Target, 30S ribosomal protein S24e from Caldiarchaeum subterraneum: MSIASAKMIENKLIGRREVKALVSFQKTLTRDEIRQLLAEHYKTNPSNVIIKKAVFVAGARTINVHAHIYASAEDVKKYEPEHILIRNKIIERVKK

Starting design, a 78-residue minibinder: SNEYEEEVIEELQNMFDDELDKLKDMLKNGMSKKIVRRRSEKFIKILERKAKKLGLPKSDAEELIEYMEELMEREGLL

In silico complex, binder last:
């Protein structure tokens, strides 16, 4: 697996990096594998990388990834909606 | 033109991601692998029907479903 292309824009208002990447794969990739790949590429802690979108691209064997990269875990919890925090395993779903 | 197809795939993948997490929790909490497999197979059929209803081209739907089945296999759900 590899990053075929990547674009990063810094949102200076809140101090996060906003990434759009195309990730090529030979076997399917979990969200955690994509998070680790981006963390390595941008030299940051995987816990600060939030996958916003990871959409299969039919016919291309690529994943279209949108991610936010934060300076700290506190910022992740501050700015990301609850369903994203659960999906990225930052917090657990609360049962009744 | 392809914007609609991307939205359909994204919706299907969001549904899949939610169900994948639930199925993994069921296994972790001790539900039998046979029951989890049956629910996983049933959910894949639901996604196939929804892809057709939303107008995803047959070849793209088949490719997406194969991708999702492979992920479920990697997670021990199929």

The site runs from the target's strand residues K53 to F56 across to its loop at T28 to T30, with R31, E33 and R87 on nearby helices. The binder presents helices 1 and 3 to it. Every structure and binding outcome here is computed, not measured.

The first step is Y67V in helix 3, where the tyrosine packs on target F25, T28, F56 and I63 and hydrogen-bonds to the L29 backbone. The model says the interface is about as strong as before. Valine still packs on T28 and F56, and its backbone hydrogen-bonds to T28, which may offset the lost reach. The starting design remains the incumbent.

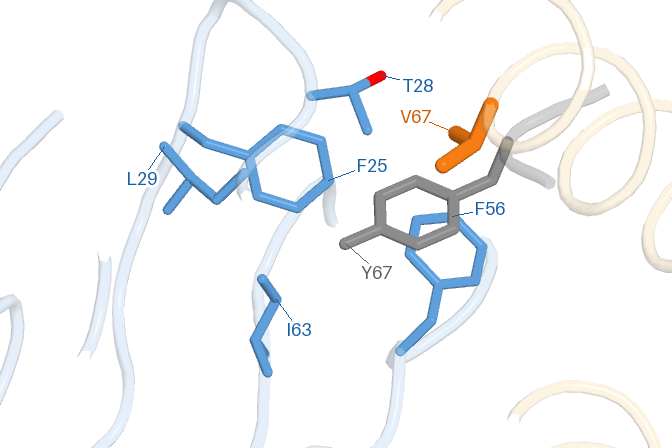
Y67V beside target F25, T28, L29, F56 and I63, with the old side chain gray, the new one orange and target residues blue. Dashes in these pictures mark polar contacts in a single prediction; a bond that most other predictions lack is treated as absent in the text.

Next come E63A and L64V. Both old residues pack on target F56, and E63 also touches A58 and hydrogen-bonds to the G59 backbone. Built from the incumbent, this variant is predicted to be a far stronger binder and takes its place. Both new residues keep F56, while binder Q13 gains packing on target A54 and binder E70 pairs with target R61. Removing a charge beside an aromatic ring may help, but neither change is tested alone.

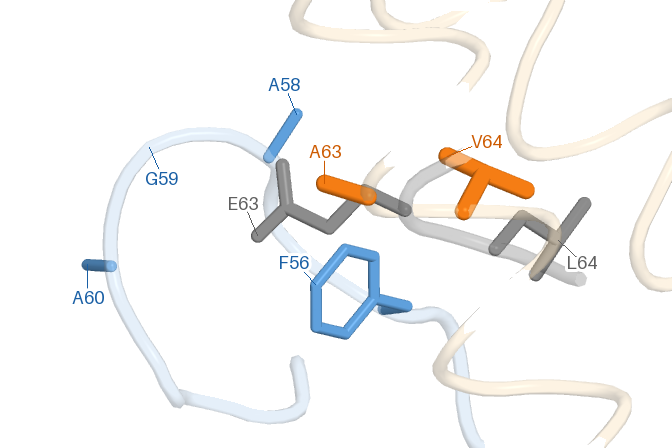
E63A and L64V beside target F56, A58, G59 and A60.

The following step pairs E10D with E75Q. E10 packs on target K53 and V55 and forms a salt bridge with K53; E75 packs on target T30. After these changes, the binder likely binds far more loosely. D10 keeps the bridge and V55 but no longer packs on K53, and Q75 still touches T30. Binder Q13 loses its hydrogen bond to target F56. Either change could be responsible, and neither is kept.

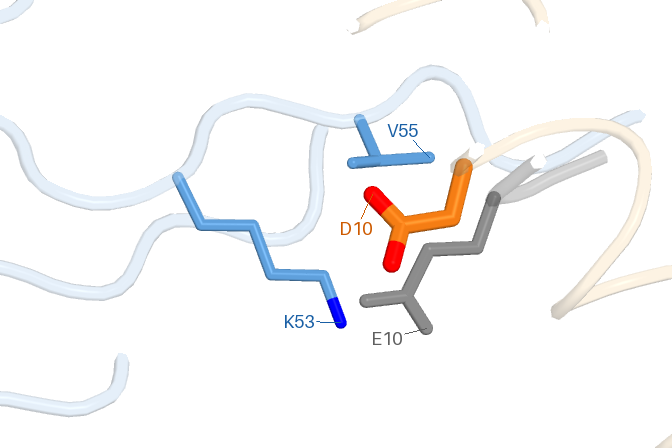
E10D beside target K53 and V55.

I9R and K24E both sit in helix 1, where I9 only grazes target V55, F56 and A58, and K24 lies near the like-charged target K89. The variant's computed affinity is lower than the incumbent's. E24 removes the repulsion but hardly reaches K89, and R9 stays marginal. With binder Q13's hydrogen bond and A63's packing on target F56 also gone, there seems to be little gain to cover the losses.

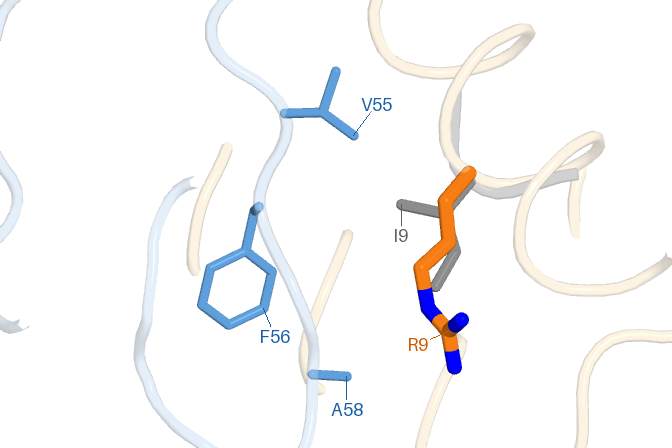
I9R beside target V55, F56 and A58.

E75D shortens the glutamate that rests on target T30. Here the prediction is much worse binding. The aspartate makes no lasting target contact, and binder Q13 loses its hold on target A54 and F56. The charge is unchanged, so reach probably matters.

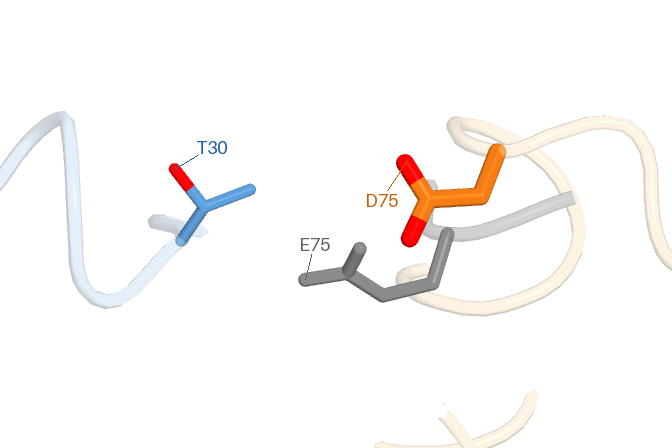
E75D beside target T30.

Then come D21W and N29Q, in helix 1. D21 forms a salt bridge with target R87, and N29 packs on target K95. The model says the pair weakens the interface greatly. It cannot place the binder with confidence, so there are no new contacts to read. Losing an acid opposite an arginine is a plausible cause, though N29Q may contribute.

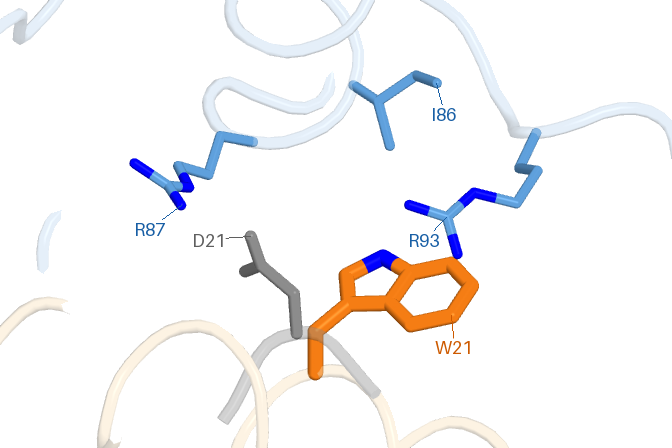
D21W beside target I86, R87 and R93.

R74W replaces an arginine that hydrogen-bonds to the target's T28 backbone, packs on T30 and pairs with E33. This variant comes out as a far weaker binder in the calculation, with no reliable docked position. Tryptophan cannot form the salt bridge, and its rigid ring is probably a poor substitute for a flexible chain along this loop.

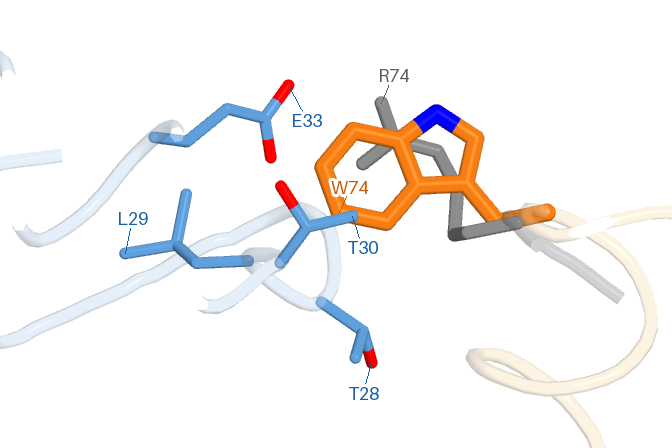
R74W, laid onto the earlier design's pose, beside target T28, L29, T30 and E33.

The next step combines Q13N and D17M. Q13 packs on target A54 and V55 and hydrogen-bonds to the F56 backbone, while D17 pairs with target R31. Afterwards, binding is expected to be far looser, and the binder's placement is uncertain. Asparagine may fall short of the strand, and methionine has no charge to offer R31, but the two effects cannot be separated.

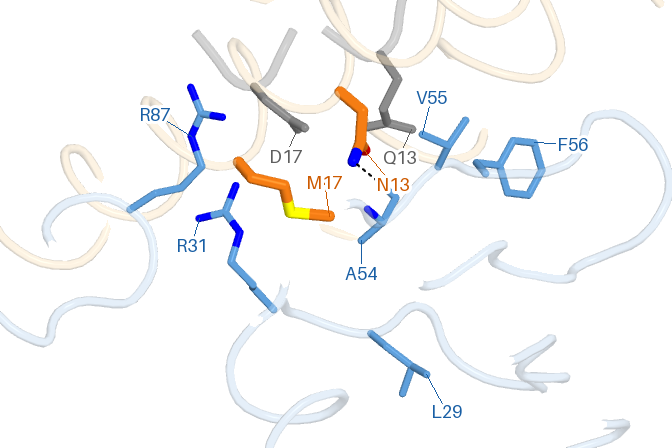
Q13N and D17M beside target L29, R31, A54, V55, F56 and R87.

K28R and L71P alter a lysine paired with target E92 and a leucine packed on target T28. Predicted affinity falls far below the incumbent's. The pose shifts, R28 finds no stable partner, and binder E10 and D18 lose their bridges to target K53 and R87. P71 still touches T28, but proline lacks the backbone NH that a helix relies on, making it a reasonable, unproven suspect.

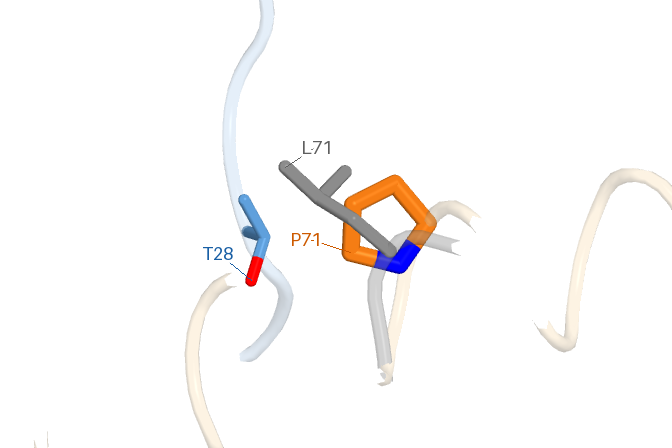
L71P beside target T28, with the old binder laid onto the new pose.

D60E lengthens a helix 3 acid that packs on target A58. The verdict from the model is much worse binding. E60 still touches A58, yet binder Q13, D25 and N29 lose contacts with target F56, R93 and K95, respectively. Nothing at position 60 itself explains so large a drop.

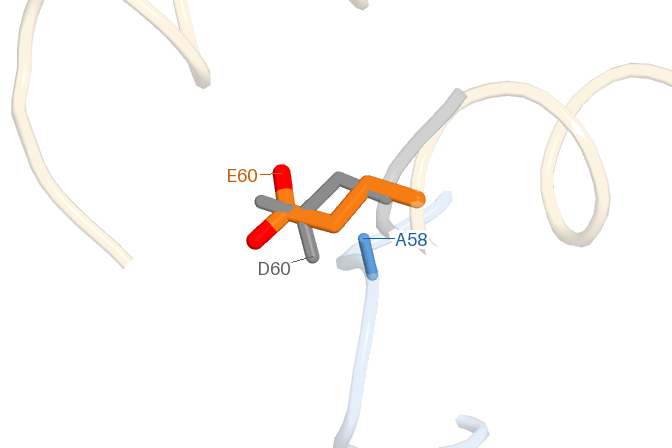
D60E beside target A58.

D17E makes the same extension at the aspartate paired with target R31. The model says this weakens the interface sharply. The R31 bridge survives and binder E6 picks up target K53, but binder E10 and D21 lose their bridges to K53 and R87. Perhaps fitting in the longer side chain pulls helix 1 out of alignment with its other partners.

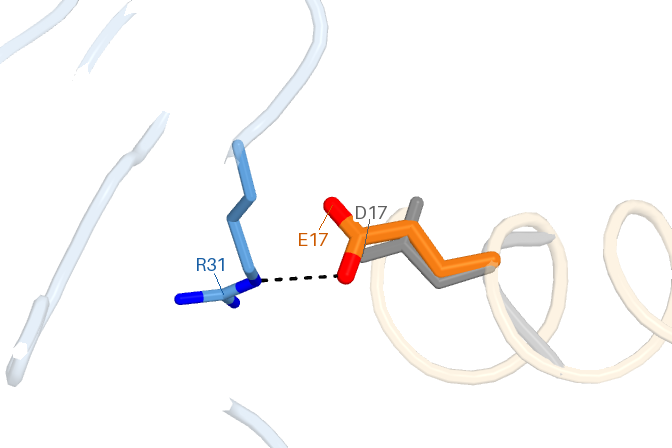
D17E beside target R31, with the old binder laid onto the new pose.

E70M swaps out a glutamate that packs on and hydrogen-bonds to target T28 and pairs with target R61. Against the incumbent, it is modelled as a far weaker binder. Methionine keeps only the packing, which suggests that this spot favors a polar tip over a purely hydrophobic one.

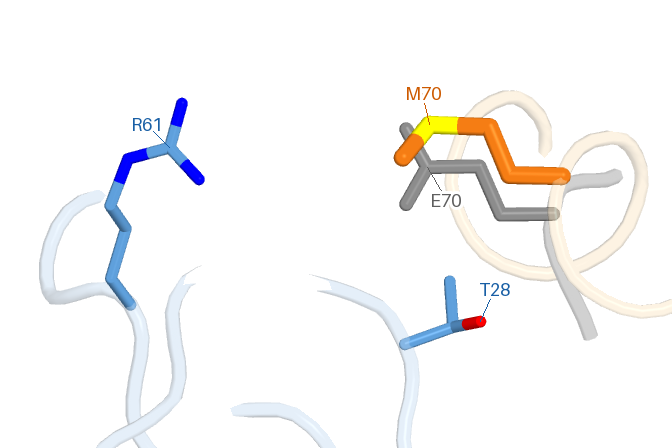
E70M beside target T28 and R61.

Q13E puts an acid in place of the amide that lies against target A54 and V55 and bonds to the F56 backbone. With this change, the binder likely holds on far more loosely. E13 merely brushes target R31, A54, V55 and R87, and the salt bridges along helix 1 rearrange. Glutamate has glutamine's length but lacks its side-chain hydrogen-bond donor, which the strand probably needs.

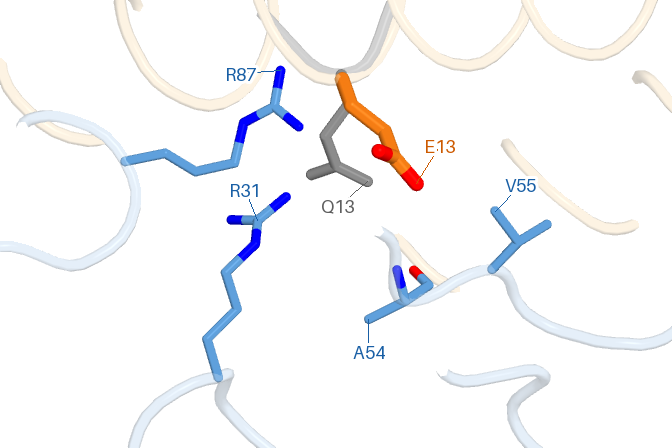
Q13E beside target R31, A54, V55 and R87, with the old binder laid onto the new pose.

E75L returns to the glutamate packed on target T30. Computed affinity is far lower than the incumbent's, and no trustworthy pose emerges. Taken with E75D, this suggests that neither a short acid nor a hydrophobic group can stand in for the long, charged side chain.

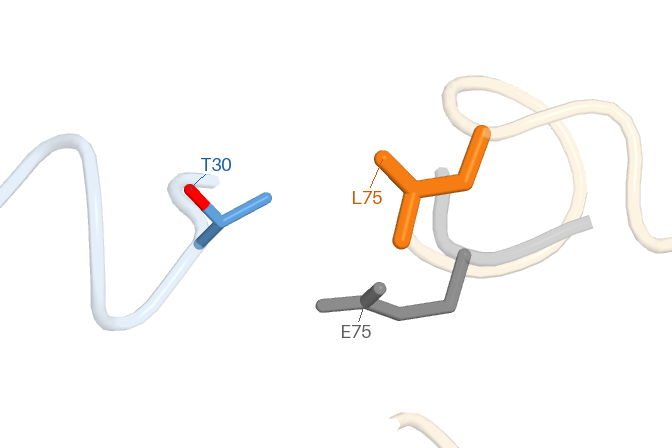
E75L beside target T30.

V64F enlarges the valine that packs on target F56. This one is predicted to bind better and becomes the incumbent. F64 also packs on F56, and binder Y67 regains its hydrogen bond to the target's L29 backbone, although binder E70 loses its polar links to T28 and R61. Ring-against-ring packing probably supplies more contact surface than valine can.

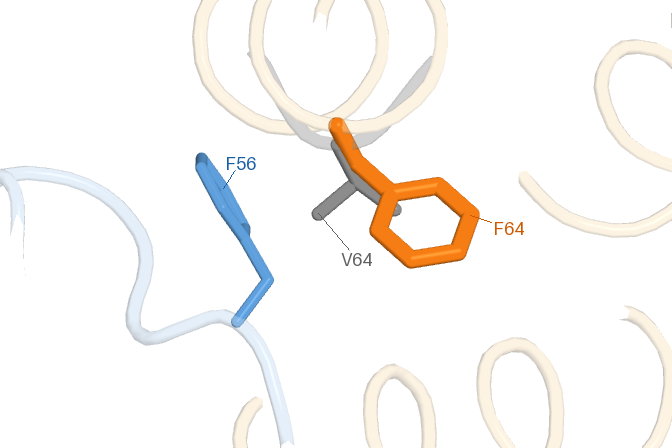
V64F beside target F56.

L71V trims the leucine resting on target T28. The model says the interface becomes much weaker. Valine still packs on T28, so the contacts give no clear reason. Its shorter reach and lower preference for helices are both possibilities.

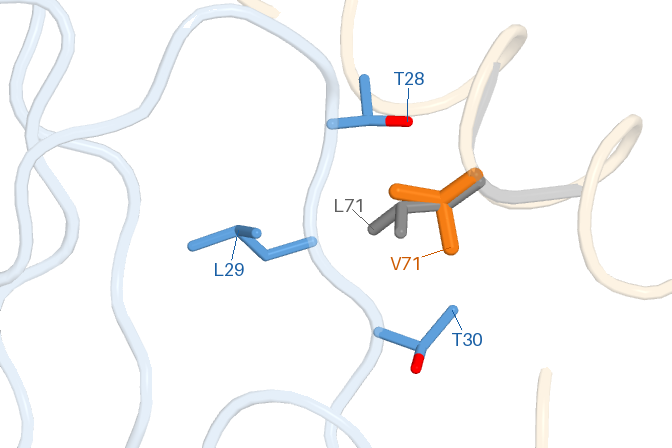
L71V beside target T28, L29 and T30.

Q13W and F64V change the glutamine lying along target A54 to F56 and the phenylalanine packed on F56. The variant is expected to be a far weaker binder than the incumbent, and the model settles on no dependable pose. The previous incumbent docked with V64, so Q13W is the likely cause of that failure, perhaps because the bulky ring crowds the strand.

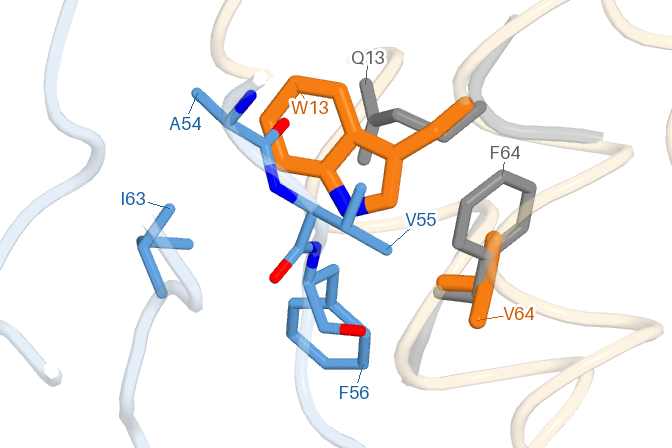
Q13W and F64V, laid onto the earlier design's pose, beside target A54, V55, F56 and I63.

The best design overall differs from the start by E63A and L64F. It has a confidently modelled interface and is predicted to bind far better than the starting design.

Final design: SNEYEEEVIEELQNMFDDELDKLKDMLKNGMSKKIVRRRSEKFIKILERKAKKLGLPKSDAEAFIEYMEELMEREGLL

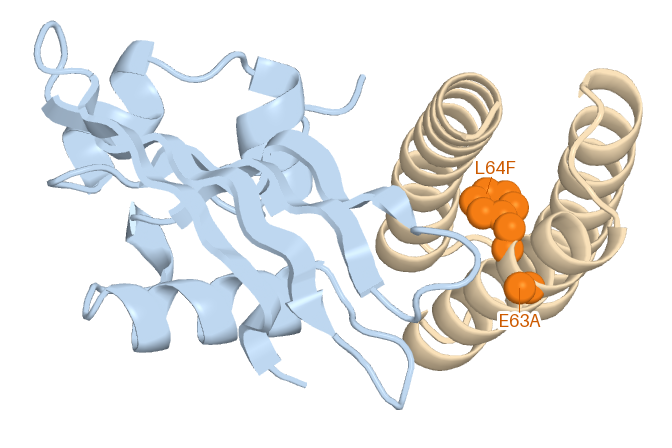
The final complex, with the target pale blue, the binder pale orange and the side chains that differ from the start as orange spheres.

For this target, the predictions favor a nonpolar cluster around its F56: binder I9, a small A63, an aromatic F64 and Y67, although valine at 67 is tolerated in the starting design. They favor glutamine at binder position 13, where it can both pack and hydrogen-bond along the target's strand. Against the target's T28 to T30 loop, the preferred binder residues are a polar E70, a full-length L71 and R74, which also reaches target E33.

Complementary charges complete the modelled interface, with binder E10 facing target K53, D18 and D21 facing R87, and K28 facing E92. The predictions also favor keeping binder D17 and E75, even though neither is among the final design's main contacts. They argue against replacing the polar anchors with hydrophobic groups, and against assuming that aspartate and glutamate are interchangeable: at binder positions 17, 60 and 75, that swap alone brings a large predicted loss.